# Antibody Fv design against a Microgenomates DUF5678 protein

The target was a DUF5678 domain-containing protein from the Microgenomates group.

Target sequence (residues cited without a prefix): MTTKKKLSNYQYFLKADTSGYEGQWIAIADAKIVDHGRKADTVYYRVKKKYPGSDISLAKIPREGDLIYDLF

Starting Fv (heavy chain HC and light chain LC, each numbered sequentially): VH: QVQLQQPGAELVKPGASVKLSCKASGYSFTGHHMHWVKQRPGRGLEWIGRIYPIDGETKYNEKFKSKATLTVDKPSSTAYMQLSSLTSEDSAVYYCARAHIFLNALMAYWGQGTTVTVSS VL: QAVVTQESALTTSPGETVTLTCRSSTGAVTDDNFANWVQEKPDHLFTGLIGGTSLRFPGVPARFSGSLIGNKAALTITGAQTEDEAIYFCALVFDNVTVFGGGTKLTVL

Structure prediction before any mutation:
């Protein structure tokens, strides 16, 4: 279940405009950015409460010049 | 750079338990699932399970459900696997492997493995 | 239970193109099986190469590519090099459970 829904979130992410989120975590649920913030735990539990049946994907958006390891 | 540090070896007695560690660095630990994999000579690789560090949610290979317990310690960025009721069949190399950020089934970065030897 | 099958061994030469395959006992391999290719070198040095059928991980040389060919997942090495001599495992996902193939020993002579 979760693997296939994470593919849908990933396909959305590849096309999404993430400008303005540099240095932040974004949360994607139901193939849409639904929240963001500086602390992954805070964002995750906030989204999990609001979207309890959805599969949640998190990504940290790199700042210009940051290493991209968090995106893979 | 992503690093997963595992102890090189563990020597344990039959019937005992062992807790293997995997200390992560170079990435945001809570954002990536962590996999555990068993390798015995001539037997290839066996997937044990995965854990999501942010909430501790796990998925296990049914074969290992009563053998392995996966946990994490978020403050130390360390994943753990406890193996219980050890027998000679548990003598193997055990790897942790970090998942892709979105596609949690994909194992991208691997630790060097811990060789567990169960003395008979 | 799904069985994932790979060639046991293949031999190639430097500069040649070689293709390793990964077959599922349950049917055709698709993008929903999230094929993941991993390289093992001595001594227990594992490196992820390809995931999600064709996604190459950072730092993996461009000569490695992944695809679906004839109902199988495939790893193609275009212009093999002597350092590519290794064991290559594929993994496929079935209902959120990962199953490894038996591995292919690639010899580069």
């Amino acid at each position: 279940m979760t693997t296939k829904k994470k593919l849908s979130n990933y396909q959305y992410f590849l096309k999404a405009d993430t400008s303005g989120y540099e240095g932040q975590w974004i949360a994607i649920a139901d193939a849409k950015i639904v929240d963001h913030g500086r602390k992954a735990d805070t964002v995750y539990y906030r989204v999990k409460k609001k979207y309890p049946g959805s599969d949640i994907s998190l990504a940290k958006i790199p700042r210009e010049g940051d290493l991209i390891y968090d995106l893979f | 750079q992503v690093q997963l540090q595992q102890p090189g070896a563990e020597l344990v007695k039959p019937g005992a338990s062992v807790k293997l560690s995997c200390k992560a660095s170079g990435y945001s630990f809570t954002g990536h699932h962590m996999h555990w994999v068993k390798q015995r000579p001539g037997r290839g690789l066996e997937w044990i399970g995965r854990i999501y560090p942010i909430d501790g949610e796990t998925k296990y290979n049914e074969k290992f459900k009563s053998k392995a317990t996966l946990t994490v310690d978020k403050p130390s960025s360390t994943a753990y696997m406890q193996l219980s009721s050890l027998t000679s069949e548990d003598s193997a190399v055990y790897y942790c492997a970090r998942a892709h950020i979105f596609l949690n089934a994909l194992m991208a970065y691997w630790g060097q493995g811990t060789t567990v030897t169960v003395s008979s | 239970q799904a069985v994932v099958t790979q060639e046991s061994a293949l031999t190639t030469s430097p500069g040649e193109t070689v293709t390793l395959t990964c077959r599922s006992s349950t049917g055709a391999v698709t993008d929903d099986n999230f094929a993941n290719w991993v390289q093992e070198k001595p001594d227990h040095l594992f490196t992820g190469l390809i995931g999600g059928t064709s996604l190459r991980f950072p730092g993996v040389p461009a000569r490695f590519s992944g695809s679906l060919i004839g109902n199988k997942a495939a790893l193609t090495i275009t212009g093999a090099q002597t350092e590519d001599e290794a064991i290559y495992f594929c993994a496929l996902v079935f209902d959120n459970v990962t199953v490894f193939g038996g591995g292919t020993k690639l010899t580069v002579l």

All structures were modelled and all effects on binding were predicted from those models, not measured.

## 1. HC I54L and HC D55E

In CDR-H2, HC I54 contacted A40, D41, Y44 and Y45, while HC D55 hydrogen-bonded to Y44 and formed a salt bridge with K48. Substituting both gave a far poorer predicted binder with no reliable placement. Hydrophobicity and charge were conserved, so this target helix may be sensitive to side-chain shape or length.

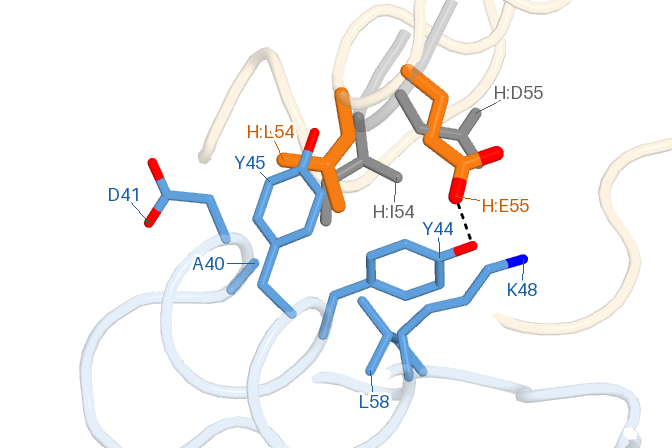
HC I54L and HC D55E near Y44 and K48, with old side chains gray, new ones orange and target residues blue. These views use one predicted model apiece and draw its polar contacts as dashes; a bond that most other predictions lack is treated as absent in the text.

## 2. HC S28R and LC N96Y

HC S28 in CDR-H1 touched W25 and hydrogen-bonded to D70; LC N96 in CDR-L3 hydrogen-bonded to T3. The variant came out far behind in the prediction. Its binding mode was uncertain, and either bulky replacement could have disrupted short-range polar contacts.

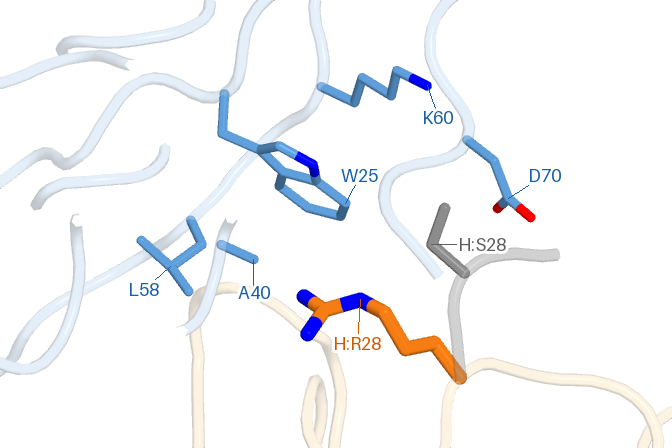
HC S28R near W25 and D70.

## 3. HC H32Y and HC H100S

HC H32 in CDR-H1 hydrogen-bonded to the D70 backbone, and HC H100 in CDR-H3 lay against Y10 and F72. The predicted effect was strongly negative, and no dependable complex emerged. Serine may have left a gap beside the aromatic rings, or tyrosine may have crowded the target's tail.

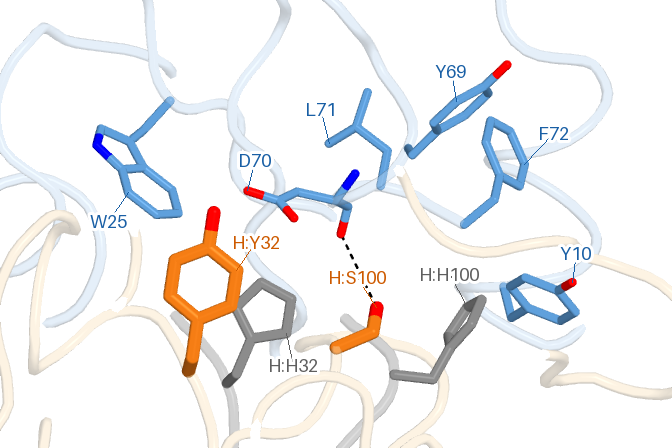
HC H32Y and HC H100S near Y10, D70 and F72.

## 4. HC I54S and LC P58S

This step put serine at HC I54, on the A40–Y45 stretch, and at LC P58, which touched F72 from CDR-L2. The variant was a much poorer predicted binder and could not be placed convincingly. Both substitutions removed nonpolar surface, a plausible cause.

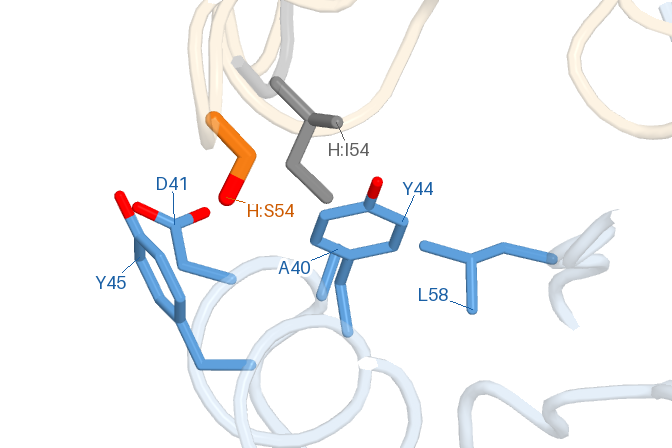
HC I54S near A40, D41 and Y44.

## 5. HC Y52F and HC I101L

HC Y52 in CDR-H2 rested on Y44, and HC I101 in CDR-H3 on L58, A59 and L71. The pair came out behind in the prediction.

HC F52 still met Y44, while HC L101 lost L58 and gained a backbone hydrogen bond with L71. HC A108 and HC Y109 reached the target's tail, but HC S28 lost its hydrogen bonds to D70 and HC H32 its packing there. This shifted grip may explain the decline.

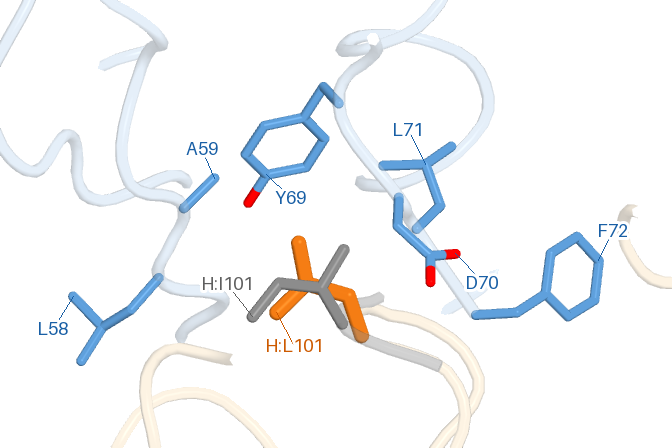
HC I101L near L58, A59 and L71.

## 6. HC Y52F and HC D55Q

Both original residues contacted Y44, and HC D55 also paired with K48. The predicted effect was sharply negative, leaving the interface unresolved. Since HC Y52F had kept its contact in step 5, suspicion fell on glutamine, which cannot form the salt bridge.

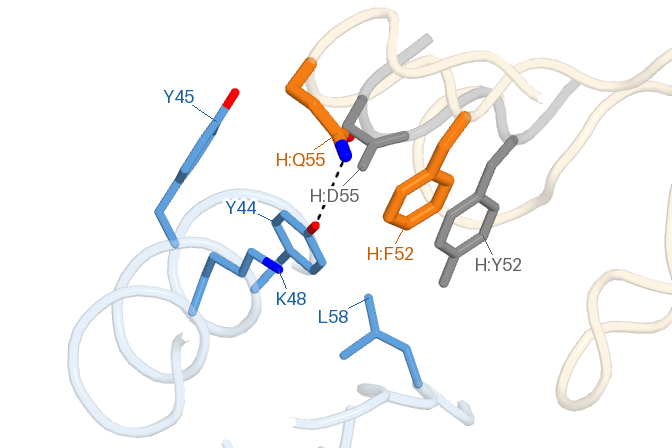
HC D55Q and HC Y52F near Y44 and K48.

## 7. HC A105P and LC L55N

HC A105 in CDR-H3 only grazed T3, and LC L55 in CDR-L2 brushed Y10 and F72. The variant fell far behind in the prediction and lacked a credible pose. Such marginal contacts did not explain this, although proline may have distorted the loop.

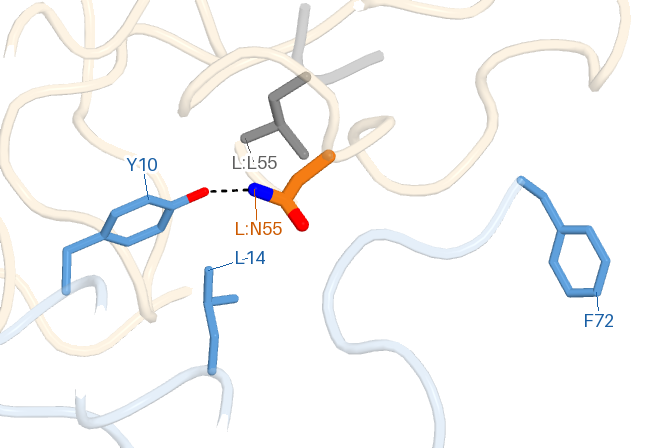
LC L55N near Y10 and F72.

## 8. HC Y27N and HC H100E

HC Y27 in CDR-H1 lightly contacted D70, while HC H100 sat against Y10 and F72. The result was a far poorer predicted binder of uncertain orientation. Glutamate may suit that aromatic patch badly, or the tyrosine may have supported its own loop.

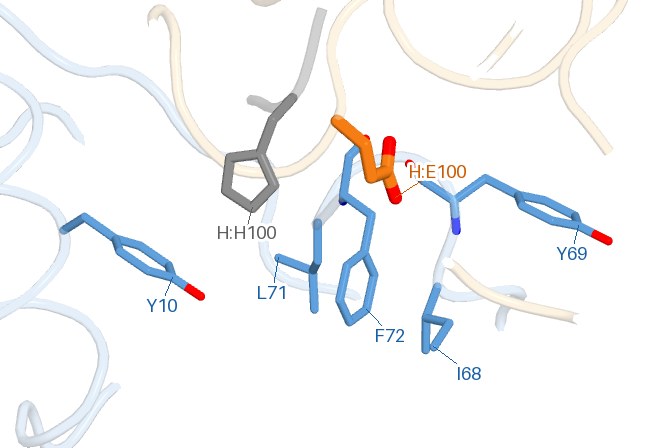
HC H100E near Y10 and F72, overlaid on the earlier design's pose.

## 9. HC H32V and HC I101F

HC H32 had bonded to the D70 backbone, and HC I101 had touched L58, A59 and L71. The predicted effect was about neutral, so the starting design remained the running best.

HC F101 traded L58 for F13, while HC V32 made no lasting contact. HC L103 lost L7, HC N104 lost K6, and the salt bridge from LC D32 to K4 disappeared. Added aromatic packing may have offset these losses.

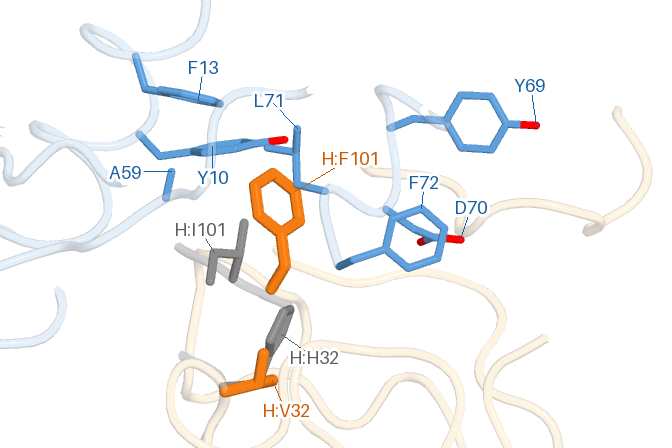
HC I101F and HC H32V near F13, D70 and L71.

## 10. HC Y52W and HC I54W

Tryptophan replaced two CDR-H2 residues that both leaned on Y44. The variant came out far behind in the prediction, without a trustworthy complex. The two large rings may not have fitted against the helix.

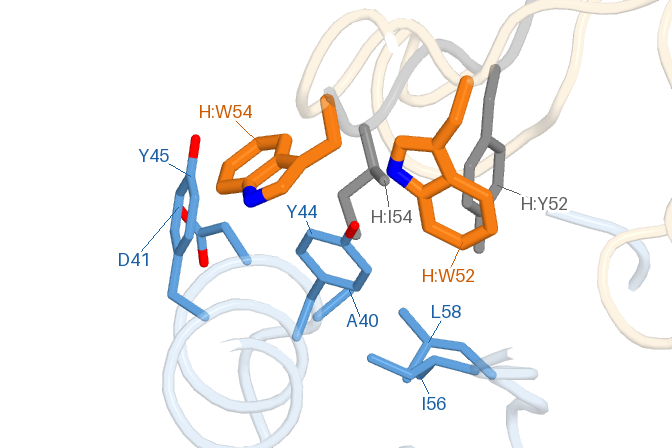
HC I54W and HC Y52W near D41, Y44 and Y45.

## 11. HC H100K and HC A105P

Within CDR-H3, HC H100 contacted Y10 and F72, and HC A105 skimmed T3. The predicted effect was heavily negative, and the model settled on no clear arrangement. Losing histidine's flat ring or constraining the loop with proline could each account for it.

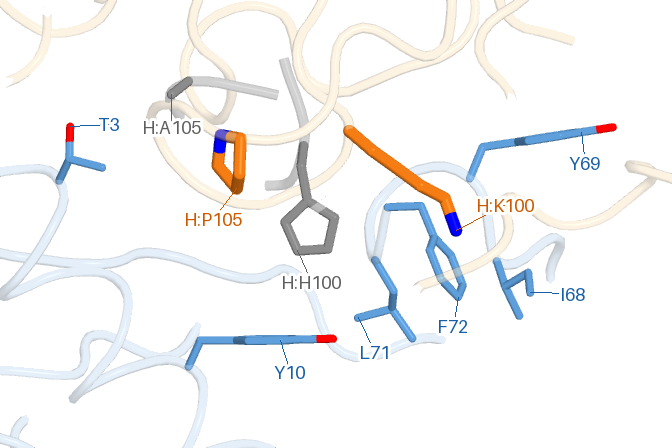
HC H100K and HC A105P near T3, Y10 and F72, overlaid on the earlier design's pose.

## 12. HC R98M and HC F102L

In CDR-H3, HC R98 hydrogen-bonded to the backbones of Y69 and F72, while HC F102 nestled among N9, Y10, F13, I28, S57 and A59. This was a much poorer predicted binder with no well-defined interface. Methionine cannot replace arginine's hydrogen bonds, and leucine may have fitted the hydrophobic site less well.

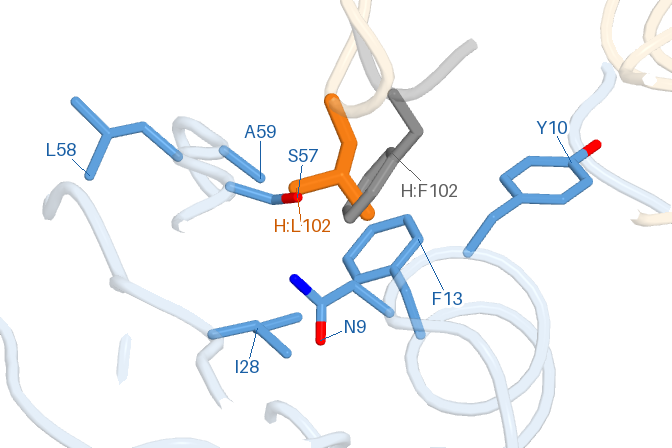
HC F102L near Y10, F13 and I28.

## 13. HC I101F and LC N96D

HC I101 lay on L58, A59 and L71, and LC N96 hydrogen-bonded to T3. The pair came out ahead in the prediction and was carried forward as the running best.

HC F101 contacted Y10, F13, A59, D70, L71 and F72, apparently bridging the target's first helix and its tail. LC D96 kept the side-chain bond to T3 and bonded to the backbones of M1, T2 and T3. A carboxylate suits the exposed amides at a helix's start, but neither substitution was tested alone.

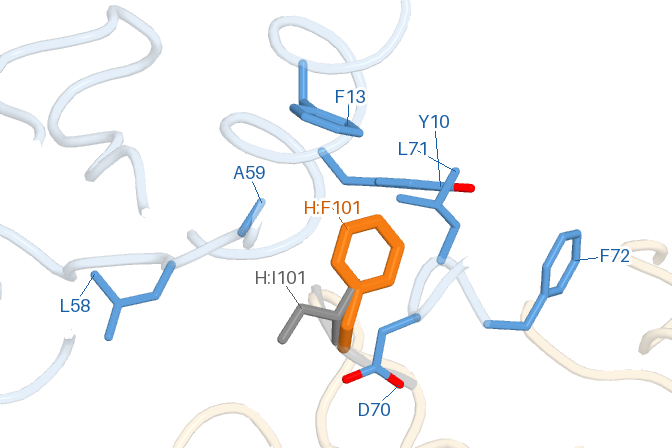
HC I101F near Y10, F13, L71 and F72.

## 14. HC S28H and LC D96Y

In the new running best, HC S28 touched W25 and bonded to D70 through its backbone, while LC D96 held the target's N-terminus. The predicted effect was strongly negative.

HC H28 kept those contacts and added more with D70, but LC Y96 had no persistent partner. CDR-H3 also lost some packing on L7, Y10 and A59. Losing the N-terminal hydrogen bonds seemed the likelier cause, consistent with step 2.

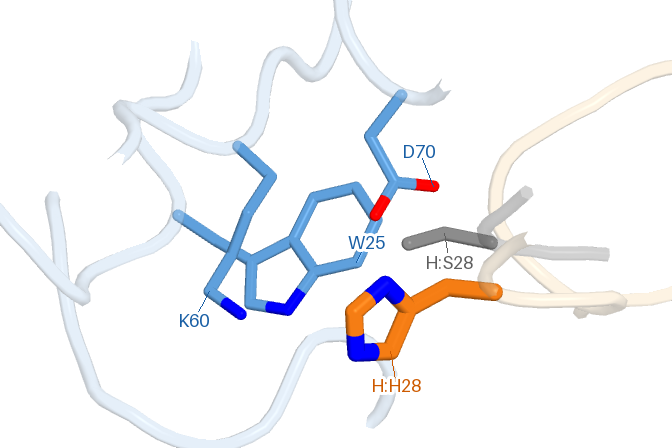
HC S28H near W25 and D70.

## 15. HC I54W and HC F101I

HC I54 sat on the A40–Y45 stretch, and HC F101 reached from Y10 and F13 to the tail. The variant was a far poorer predicted binder and could not be positioned reliably. Isoleucine at HC 101 had supported a complex in the starting design, which pointed toward tryptophan, though the reversion may have contributed.

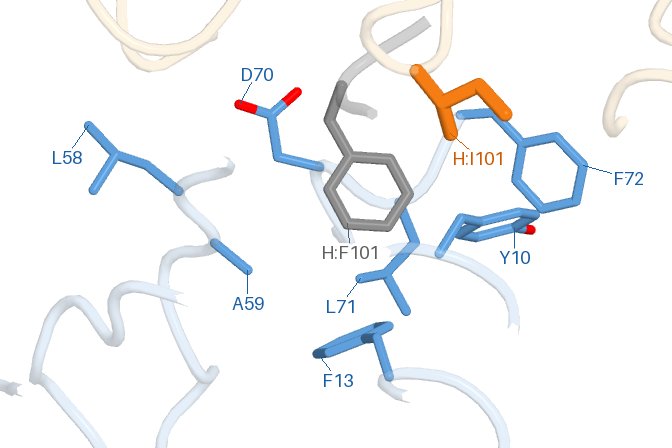
HC F101I near F13 and L71, overlaid on the earlier design's pose.

## 16. HC L103F and LC F34D

HC L103 in CDR-H3 touched L7 and Y10; LC F34 in CDR-L1 covered T3, K4 and L7. The variant came out behind in the prediction.

HC F103 added K6, but LC D34 only brushed T3. Despite gains elsewhere at Y10, Y45 and D70, neighbouring binder residues lost packing on K4, K6 and A59. Removing the light chain's aromatic cover from the first helix probably outweighed the gains.

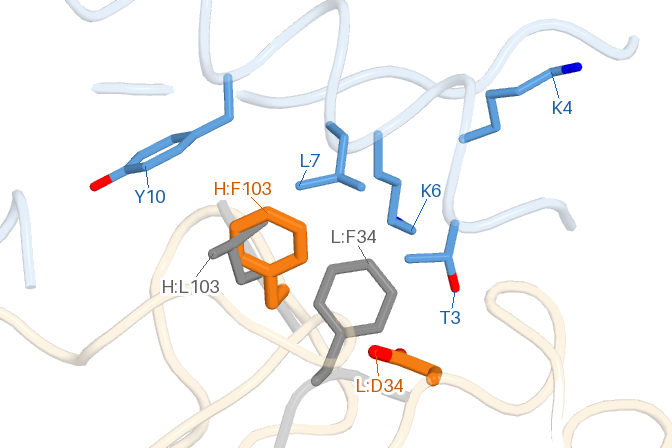
HC L103F and LC F34D near T3, K4, K6 and L7.

## 17. HC I54W and HC H100M

HC I54 contacted the helix around Y44, and HC H100 lay against Y10 and F72. The predicted effect was severely negative, with no convincing pose. Both positions had featured in earlier large declines, so crowding by tryptophan and loss of histidine's ring were both plausible.

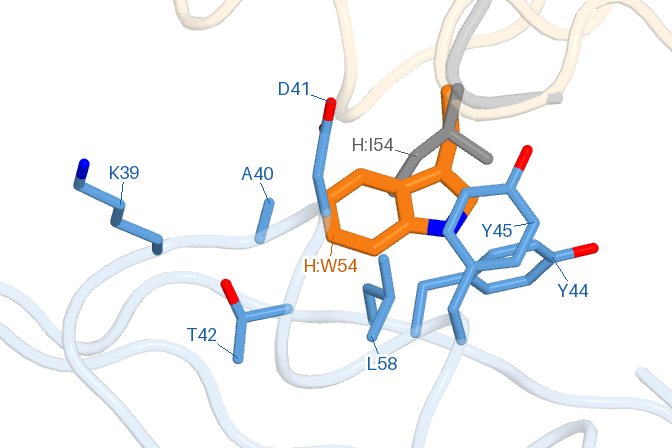
HC I54W near D41, Y44 and Y45, overlaid on the earlier design's pose.

## 18. HC G31L and HC F102M

HC G31 in CDR-H1 hardly reached W25, while HC F102 occupied the site around Y10, F13 and I28. The variant was a better predicted binder and became the running best.

HC L31 packed against W25 and L58, and HC M102 kept N9, Y10, F13 and S57 but lost I28 and A59. The new hydrophobic contact on the target's strands may have driven the gain, though the substitutions were not separated.

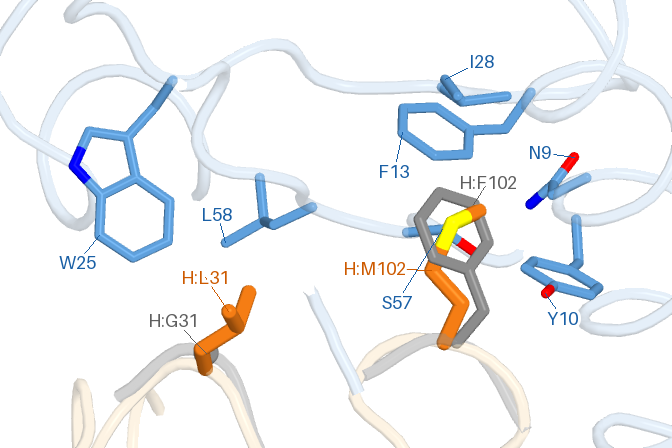
HC F102M and HC G31L near Y10, F13, W25 and L58.

## The final design

The best design overall carried HC G31L, HC I101F, HC F102M and LC N96D. It came out far ahead of the start in the prediction, with moderate confidence in its modelled interface.

Final sequence: VH: QVQLQQPGAELVKPGASVKLSCKASGYSFTLHHMHWVKQRPGRGLEWIGRIYPIDGETKYNEKFKSKATLTVDKPSSTAYMQLSSLTSEDSAVYYCARAHFMLNALMAYWGQGTTVTVSS VL: QAVVTQESALTTSPGETVTLTCRSSTGAVTDDNFANWVQEKPDHLFTGLIGGTSLRFPGVPARFSGSLIGNKAALTITGAQTEDEAIYFCALVFDDVTVFGGGTKLTVL

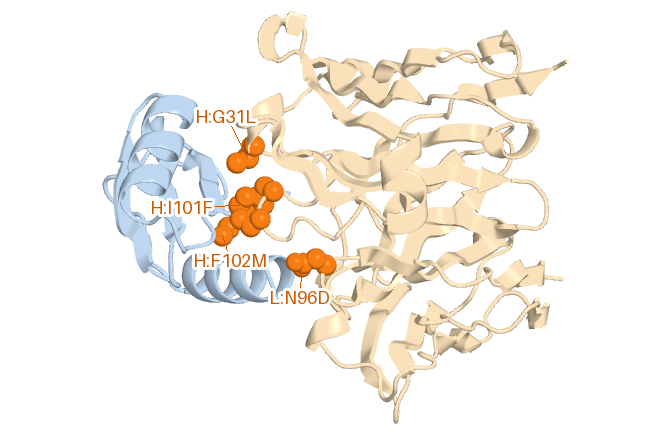
The final complex, with the target pale blue, the binder pale orange and side chains that differ from the start as orange spheres.

## What the predictions favor

Because substitutions came in pairs, these preferences are inferences. The predictions favored a hydrophobic CDR-H3 against Y10, F13 and the target's tail: phenylalanine at HC 101, methionine or phenylalanine at HC 102, and leucine at HC 103. Beside these, they favored histidine at HC 100 and arginine at HC 98 to hold F72.

Around that core, they favored leucine at HC 31 for W25 and L58, aspartate at LC 96 for the N-terminal backbone, and phenylalanine at LC 34 for the first helix. The helix carrying Y44 and K48 appeared to want an aromatic ring at HC 52, isoleucine at HC 54 and aspartate at HC 55.

The predictions argued against tryptophan at HC 54, tyrosine at LC 96, proline at HC 105 and aspartate at LC 34. Every variant that altered HC I54, HC D55 or HC H100 was a far poorer predicted binder, even when the change was conservative.